# Antibody Fv design against a DUF2288 family protein from Pleionea

Target sequence: MSSDNTPESVTDKLNLETAVVAWAEIERFFAKGQLYIVEQQQDLISTAARVSNDDKSFIEQQLNNKQLFLPTIDWVKQNCQTDTPFWAVVVAPFVFAQKK

Starting Fv, numbered sequentially along each chain: VH: QVQLVQSGAEVKKPGASVKVSCKASGYTFLLFYISWVRQAPGQGLEWMGWIRIHSGETSYNQKLQGRVTMTTDTSTSTAYMELRSLRSDDTAVYYCARTFGPVGAYFDYWGQGTLVTVSS VL: DIVMTQSPDSLAVSLGERATINCKSSQSLYYKGLDESLPTWYQQKPGQPPKLLIYWADERESGVPDRFSGSGSGTDFTLTISSLQAEDVAVYYCQSTLQLPVTFGQGTKLEIK

Predicted complex (target, then binder):
């Protein structure tokens, strides 16, 4: 008796799908408004799993605390160059990324 | 199976207000914006504004400034648009649409539309 | 405000033939970060909400037939239907990006000749 949507099962799947990418590879998602940044102190995979499971209170708390955010143009100018490395994971239609 | 389901048609007199609801399902509501777009009979599309669901931050078309308020209820995944001081030229179909952030914005899913008729 | 001007206002095309709808923006829709222009195209059939066809000049939305394509850059953009089908009868709108307010072209009504 198991559920494919348990937090642990989703986390395991997302770990297998996480990649290191250059900013240039995810910049188009920023332009689409489809890129969320996970703050450095947070666990990227844990955050993505909670989003995948639509954990509304967790998502709201992370957004309120700026632990999860939609980057601005100014943030991109201050934090990103073409080859800046990010950990990135997809929870469609969004990419969740954390500066490496 | 993203859906945006709007409240039903309304008939109003000039000077009244209308509040249209848009219930979202099938996606993570907090991560998106909702835009409102209206279309007068036989006319084109007019963007009314948008609301960022998480923050409640709004941006309104200046043509409607002072008469429109957009709000959300995140517990029910519902967005609202209220238009006050109605005039006959506010007769239109009102749409809500799911919107990504501001740079290359586009509206990928639309509600079915709500006809608001303003007549004496 | 960015003004989006479509041409023609209406167009009649025979089944199986090419339809071309143009859109001109009063300001560039070019996004330097991606070296791309970002207008969007919608289809609206009678009694229905608009439907997203093409975003970012040439990206086709999922489920949109490949006979629909977008092109252009800067301020001049084109929606092309390579082989018109009966279900393509609709009004087509282009949309501005990059700044608020969002504006739409006046629409182009496409009919079967």
């Amino acid at each position: 008796m198991s559920s494919d949507n348990t937090p642990e099962s989703v986390t395991d799947k997302l770990n297998l799908e996480t990649a290191v990418v250059a900013w240039a590879e995810i910049e188009r998602f920023f332009a689409k408004g489809q890129l969320y940044i996970v703050e450095q102190q947070q666990d990227l995979i844990s955050t993505a799993a909670r989003v995948s499971n639509d954990d509304k209170s967790f998502i709201e708390q992370q957004l309120n605390n700026k632990q999860l955010f939609l980057p601005t143009i100014d943030w991109v100018k201050q934090n990103c160059q073409t080859d800046t490395p990010f950990w990135a994971v997809v929870v469609a239609p969004f990419v969740f990324a954390q500066k490496k | 199976q993203v859906q945006l389901v709007q409240s039903g048609a309304e008939v109003k007199k000039p000077g009244a207000s209308v509040k249209v609801s848009c219930k979202a399902s099938g996606y993570t509501f907090l991560l998106f914006y909702i835009s409102w777009v209206r279309q007068a009979p036989g006319q084109g599309l007019e963007w009314m504004g948008w609301i960022r669901i998480h923050s409640g931050e709004t941006s309104y078309n200046q043509k409607l400034q002072g008469r429109v308020t957009m709000t959300t209820d995140t517990s029910t995944s519902t967005a609202y648009m209220e238009l006050r001081s109605l005039r006959s030229d506010d007769t239109a179909v009102y749409y809500c649409a799911r919107t990504f952030g501001p740079v290359g914005a586009y509206f990928d899913y639309w509600g079915q539309g709500t006809l608001v008729t303003v007549s004496s | 405000d960015i003004v989006m001007t479509q041409s023609p206002d209406s167009l009649a095309v025979s089944l199986g033939e090419r339809a071309t709808i143009n859109c001109k923006s009063s300001q560039s829709l070019y996004y330097k970060g991606l070296d791309e222009s970002l207008p969007t195209w919608y289809q609206q059939k009678p009694g229905q909400p608009p439907k997203l066809l093409i975003y970012w000049a040439d990206e086709r939305e999922s489920g949109v037939p490949d006979r629909f394509s977008g092109s252009g850059s800067g301020t001049d953009f084109t929606l092309t239907i390579s082989s018109l089908q009966a279900e393509d009868v609709a009004v087509y709108y282009c949309q501005s990006t990059l700044q608020l307010p969002v504006t739409f072209g006046q629409g182009t009504k496409l009919e079967i000749k």

Every structure and binding outcome below was predicted by computation, and none was measured.

## Trial 1: heavy-chain V103->K + G104->W

Predicted binding under V103->K + G104->W was preserved. In CDR-H3, V103 had rested against target A31, while K103 found no stable partner. W104 replaced the glycine's backbone hydrogen bond to A31 with packing against target A31 and K32. The added aromatic surface may have offset the losses. The starting design remained the parent sequence.

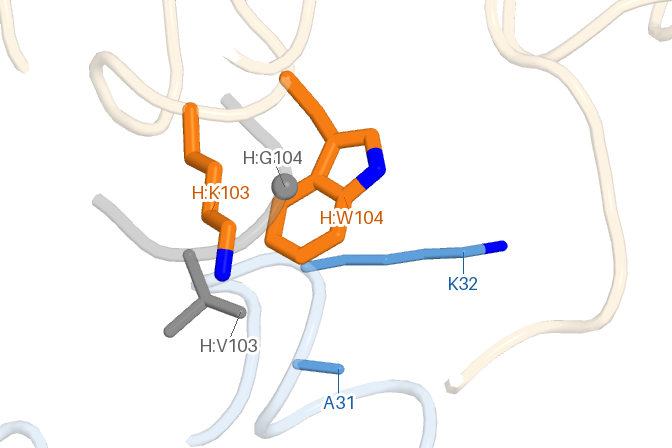
Heavy-chain V103->K and G104->W beside target A31 and K32, with old side chains gray, new ones orange and target residues blue. Throughout, dashed lines are the polar contacts of just the one model drawn; the text goes by what most predictions agree on, which may be fewer bonds.

## Trial 2: heavy-chain G101->I + light-chain Y31->P

This variant was predicted to bind neither more strongly nor more weakly than the parent sequence. In CDR-H3, I101 packed against target K32 and G33, which glycine had only grazed. In CDR-L1, P31 gave up the tyrosine's contact with target A31. Heavy-chain V103 also left A31, and light-chain L34 left target R28. Gains and losses perhaps cancelled, and neither mutation was kept.

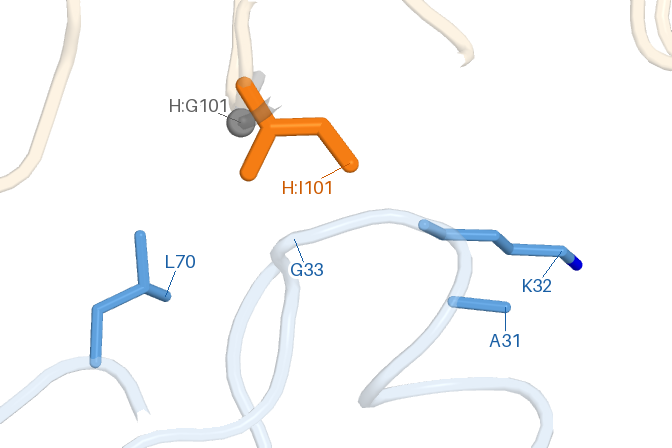
Heavy-chain G101->I with target A31, K32, G33 and L70.

## Trial 3: heavy-chain H54->I + light-chain G33->E

The computed outcome, relative to the parent sequence, was a loss. H54 in CDR-H2 had packed on target L63 and hydrogen-bonded to N64. Isoleucine touched L63 and E60 but had no polar group for that bond. Light-chain E33 lost the glycine's faint contact with target E27. Heavy-chain S77 gained a hydrogen bond to target K56, but heavy-chain Y106 lost its bond to Q34, and packing on A31 thinned. The missing polar contacts may explain the rejection.

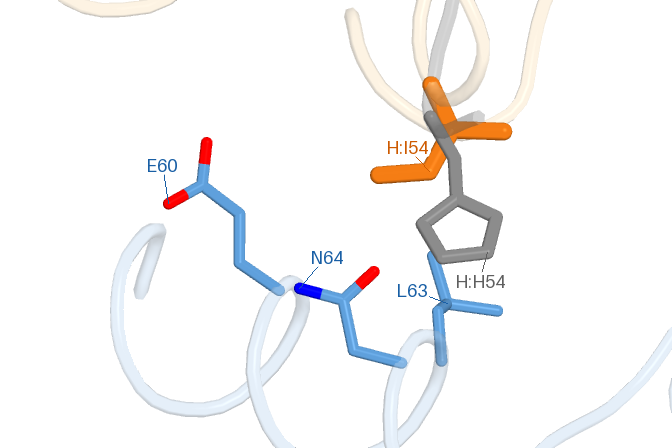
Heavy-chain H54->I with target E60, L63 and N64.

## Trial 4: heavy-chain F32->R + G104->F

F32->R + G104->F likely made a far poorer binder than the parent sequence. F32 in CDR-H1 had lain against target P93 and F94, whereas arginine only brushed F94. F104 traded a backbone hydrogen bond for packing on target F30 and A31. The hydrogen bonds to target N64 and Q34 also disappeared. Since position 104 had tolerated tryptophan, a charge beside a hydrophobic patch seemed the likelier cause. Both mutations were dropped.

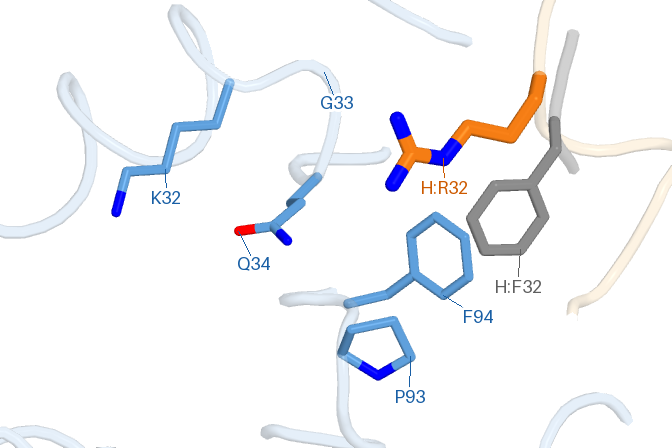
Heavy-chain F32->R with target K32, G33, Q34, P93 and F94.

## Trial 5: heavy-chain L30->M + H54->S

By the model's reckoning, this variant was a weaker binder than the parent sequence. L30 in CDR-H1 had packed on target I59 and E60, and methionine shifted along that helix to E60 and L63. S54 still touched L63 but made no hydrogen bond to target N64, perhaps being too short. Either change could have been responsible, and neither was retained.

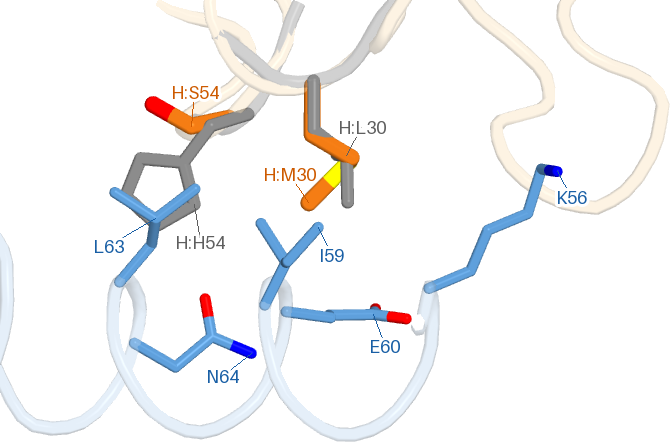
Heavy-chain L30->M and H54->S with target K56, I59, E60, L63 and N64.

## Trial 6: heavy-chain T28->L + F100->I

Given these mutations, the model expected greatly diminished binding. In CDR-H1, L28 packed on target D54 and F94, where threonine had made only glancing contacts. In CDR-H3, F100 had spanned target G33, Q34, P93 and F94, but isoleucine reached just K32 and Q34. The hydrogen bonds to target N64 and Q34 were lost too. A branched side chain probably could not replace the broad ring, and the parent sequence stood.

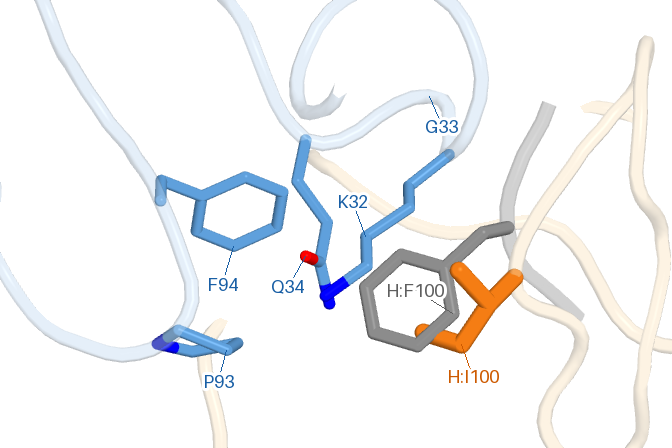
Heavy-chain F100->I with target K32, G33, Q34, P93 and F94.

## Trial 7: heavy-chain Y33->R + light-chain L34->G

Modelled binding was preserved under this pair. Heavy-chain Y33 had only grazed target L70, and arginine made no lasting contact. Light-chain G34 gave up the leucine's packing on target E27, R28 and A31. Other contacts faded too, including the hydrogen bond from heavy-chain H54 to target N64. The contacts did not explain why so much loss was tolerated. The parent sequence was unchanged.

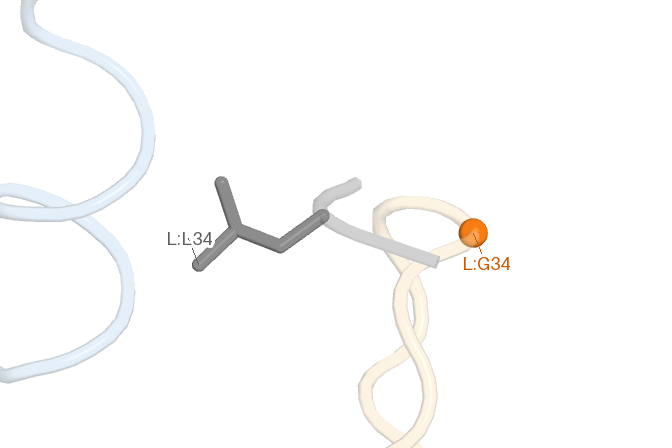
Light-chain L34->G, with the old binder laid onto the new pose and no target residue near enough to draw.

## Trial 8: heavy-chain G104->Y + light-chain L34->F

Built from the parent sequence, this variant was predicted to be the stronger binder. Heavy-chain Y104 packed on target K32 in place of the backbone hydrogen bond to A31, and heavy-chain V103 loosened from A31. Light-chain F34 covered target E27, R28 and A31, as leucine had. Flat rings may have fitted well against alanine and the aliphatic stems of the charged residues, though neither mutation could be credited alone. Both entered the parent sequence.

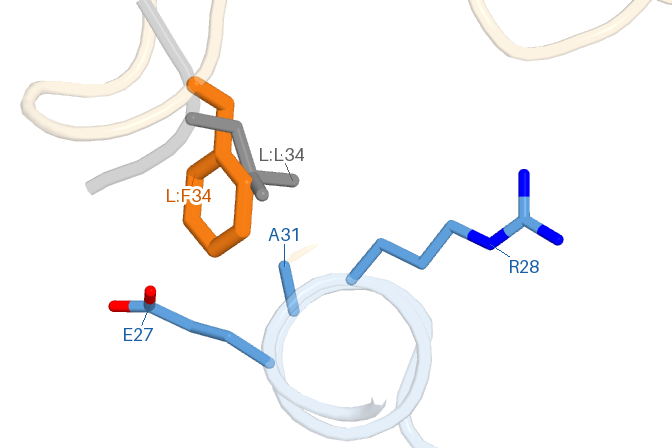
Light-chain L34->F with target E27, R28 and A31.

## Trial 9: heavy-chain V103->I + light-chain G33->D

Against the new parent sequence, the predicted outcome was a wash. Heavy-chain I103 lost the valine's marginal contact with target A31. Light-chain D33 formed a salt bridge with target K77, and heavy-chain L30 reached K56. Meanwhile, heavy-chain Y33 and R52 came away from target L70, and light-chain F34 from E27. Lost packing may have cancelled the new charge pair, and neither mutation was kept.

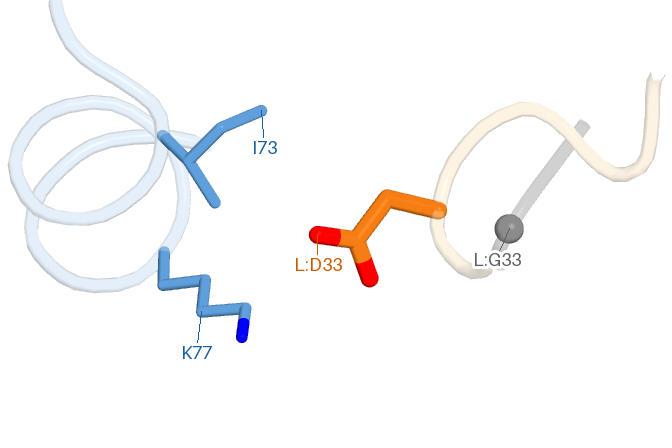
Light-chain G33->D with target I73 and K77, the old binder laid onto the new pose.

## Trial 10: heavy-chain F32->Y + light-chain G33->D

This pair was likely on par with the parent sequence. Heavy-chain Y32 held on to target F94 but not P93. Compared with the earlier arginine, this suggested that an aromatic ring preserved what mattered most here. Light-chain D33 made no steady contact this time, so its bridge to target K77 looked unreliable. The parent sequence stayed.

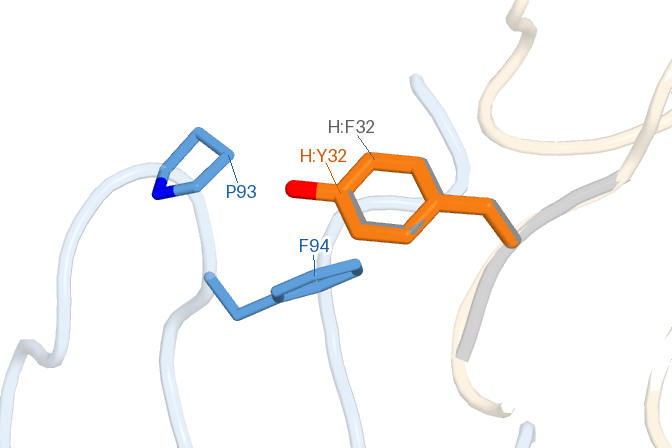
Heavy-chain F32->Y with target P93 and F94.

## Trial 11: heavy-chain Y33->F + light-chain K32->E

The model judged this variant a stronger binder than the parent sequence. Heavy-chain F33 packed on target L70, as the parent's tyrosine had. Light-chain K32 in CDR-L1 had lacked a stable partner, whereas glutamate lay against target I73 and formed a salt bridge with K77. Reversing the charge near a target lysine was the plausible source of the gain, although it was not tested alone. Both mutations were carried forward.

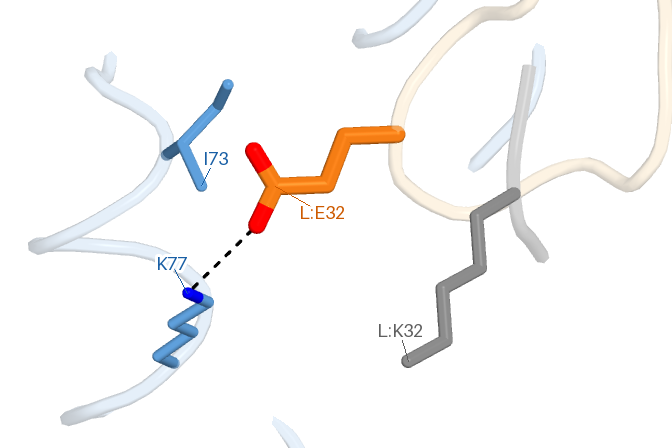
Light-chain K32->E with target I73 and K77, the old binder laid onto the new pose.

## Trial 12: heavy-chain Y104->S + light-chain Y31->F

With these mutations, the model expected unaltered binding. Heavy-chain Y104 by now only skimmed target A31 and K32, and the much smaller serine packed on K32. Light-chain F31 moved from the tyrosine's place at target A31 to F30 and I73. A large ring at heavy-chain position 104 therefore seemed dispensable. Neither mutation was adopted.

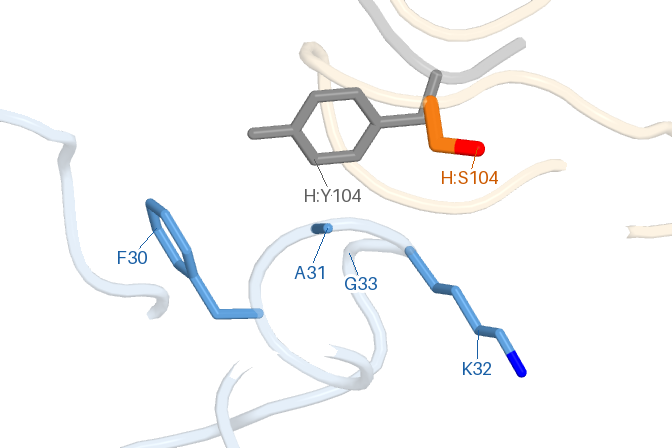
Heavy-chain Y104->S with target F30, A31, K32 and G33.

## Trial 13: heavy-chain T28->I + L31->Y

Predicted binding under T28->I + L31->Y was severely impaired. I28 packed on target D54, putting a nonpolar group against a charge. Y31 kept the leucine's backbone hydrogen bond to target Y36 and its packing on Y36 and F94, but exchanged L63 for I59. Heavy-chain V103 gained target I73, while heavy-chain L30 lost I59, F32 lost P93 and Y106 lost its bond to Q34. The bulkier CDR-H1 may have unseated its neighbors, and the variant was discarded.

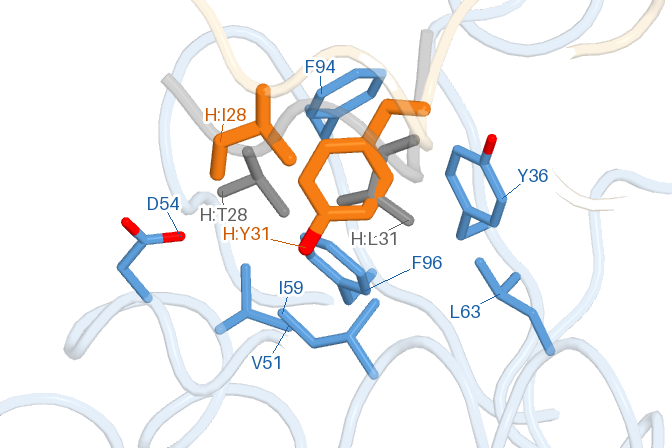
Heavy-chain T28->I and L31->Y with target Y36, V51, D54, I59, L63, F94 and F96.

## Trial 14: light-chain Y31->F + L100->E

This variant was computed to be neither stronger nor weaker than the parent sequence. F31 again left target A31 for I73. Position 100 in CDR-L3 made no steady contact as leucine or glutamate, and heavy-chain Y106 gained a hydrogen bond to the backbone of target K32. The tyrosine hydroxyl at light-chain position 31 appeared unnecessary. The parent sequence was retained.

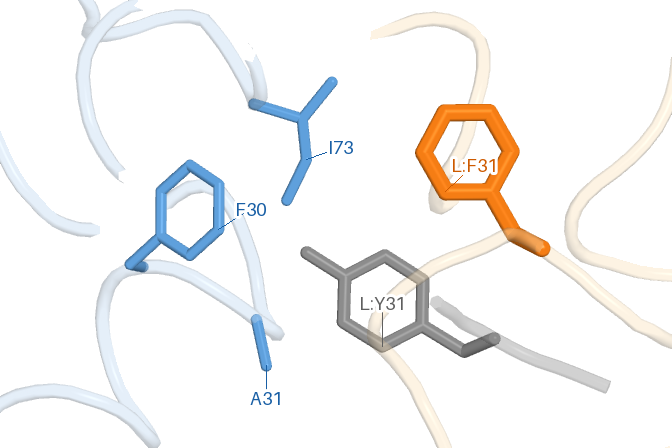
Light-chain Y31->F with target F30, A31 and I73.

## Trial 15: heavy-chain F33->W + F100->G

Relative to the parent sequence, the modelled outcome was a large loss. W33 only brushed target L70, where phenylalanine had packed. G100 gave up the ring's packing on target G33, Q34, P93 and F94, leaving faint contacts with K32, G33 and L70. Light-chain F34 reached target I73, but that probably could not make up for the missing ring. Both mutations were rejected.

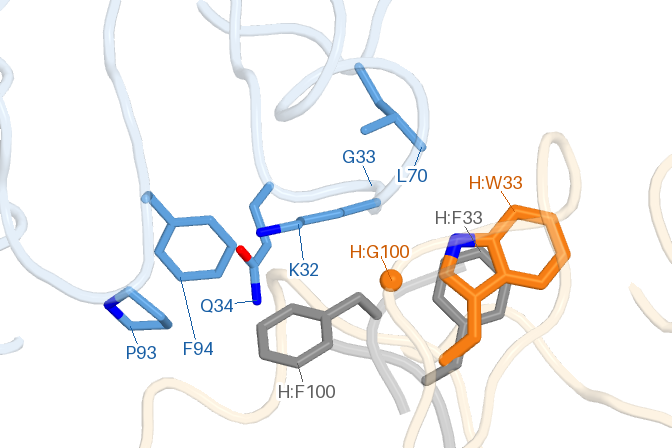
Heavy-chain F33->W and F100->G with target K32, G33, Q34, L70, P93 and F94.

## Trial 16: heavy-chain F100->P + light-chain Y31->R

This pair likely gave a much poorer binder than the parent sequence. Heavy-chain P100 touched target Q34 and F94 but missed G33 and P93. Light-chain R31 lost target A31, while light-chain F34 again reached I73. Light-chain position 31 had tolerated losing its contact before, so the suspicion fell on replacing F100, with proline possibly also constraining the loop. Neither mutation was kept.

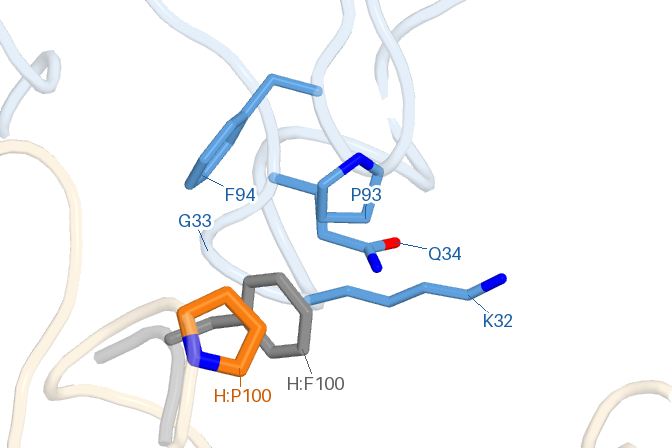
Heavy-chain F100->P with target K32, G33, Q34, P93 and F94.

## Trial 17: heavy-chain L31->F + light-chain E32->W

By the model's estimate, this variant bound more weakly than the parent sequence. Heavy-chain F31 kept the leucine's contacts and added target V51, I59, L68 and F96, while heavy-chain T28 gained a hydrogen bond to D54. Light-chain W32 packed on target V76 and K77 but could not form the salt bridge. Heavy-chain F32 lost target P93, heavy-chain Y106 lost its bond to Q34, and light-chain Y55 left K32. Fuller packing at one site apparently did not repay these losses, and the variant was set aside.

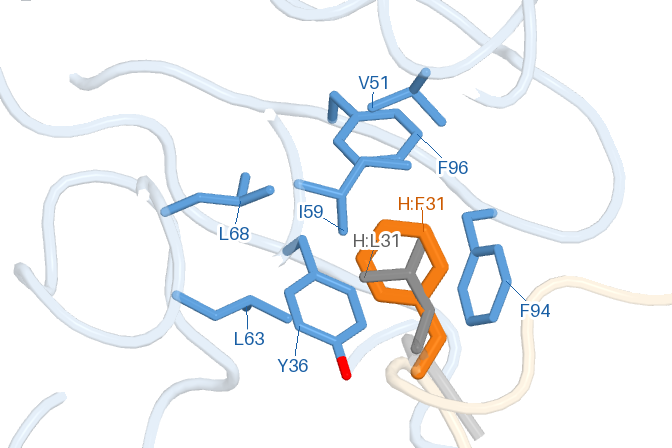
Heavy-chain L31->F with target Y36, V51, I59, L63, L68, F94 and F96.

## Trial 18: heavy-chain H54->V + light-chain E32->Q

Given this pair, the model expected diminished binding. Heavy-chain V54 kept target L63 but lost the hydrogen bond to N64. Light-chain Q32, similar to glutamate in size but uncharged, only grazed target I73 and K77, although light-chain F34 picked up I73. Either lost polar interaction could have accounted for the decline, and the parent sequence stood.

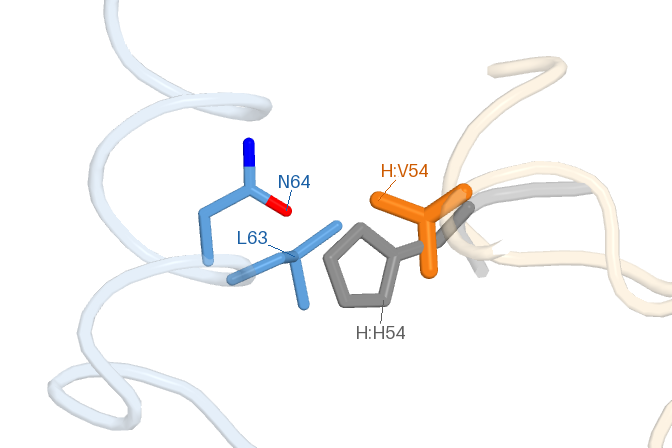
Heavy-chain H54->V with target L63 and N64.

## The final design

The best design came from trial 11 and carried heavy-chain Y33->F + G104->Y and light-chain K32->E + L34->F. It was predicted to bind far better than the starting Fv, with a confidently modelled interface.

Final sequence: VH: QVQLVQSGAEVKKPGASVKVSCKASGYTFLLFFISWVRQAPGQGLEWMGWIRIHSGETSYNQKLQGRVTMTTDTSTSTAYMELRSLRSDDTAVYYCARTFGPVYAYFDYWGQGTLVTVSS VL: DIVMTQSPDSLAVSLGERATINCKSSQSLYYEGFDESLPTWYQQKPGQPPKLLIYWADERESGVPDRFSGSGSGTDFTLTISSLQAEDVAVYYCQSTLQLPVTFGQGTKLEIK

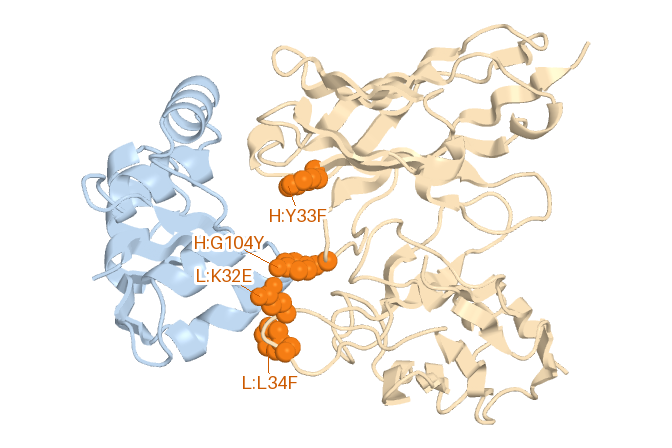
The final complex, with the target pale blue, the binder pale orange and side chains that differ from the start as orange spheres.

## What this target wants from a binder

The predictions favored aromatic rings against the target's P93 and F94 loop-and-strand patch. Heavy-chain F100 appeared central, since every variant replacing it with isoleucine, glycine or proline fared far worse. Heavy-chain position 32 accepted phenylalanine or tyrosine. Leucines at heavy-chain positions 30 and 31 suited the surface around target Y36, I59 and L63, and heavy-chain F33 covered L70.

Among polar contacts, the predictions favored an acid at light-chain position 32 facing target K77, and heavy-chain Y106 bonded to Q34. They also favored heavy-chain H54 beside target L63 and N64, although its hydrogen bond was once lost without penalty. Light-chain F34, Y55 and W56 supplied aromatic packing around target A31 and K32, with light-chain E59 bridging to K32. Heavy-chain positions 103 and 104 and light-chain position 31 seemed more permissive.

Because mutations came in pairs, individual blame remained an inference. On that basis, the predictions argued against replacing heavy-chain F100 or H54, putting arginine at heavy-chain position 32, crowding heavy-chain positions 28 and 31, or removing the charge from light-chain E32.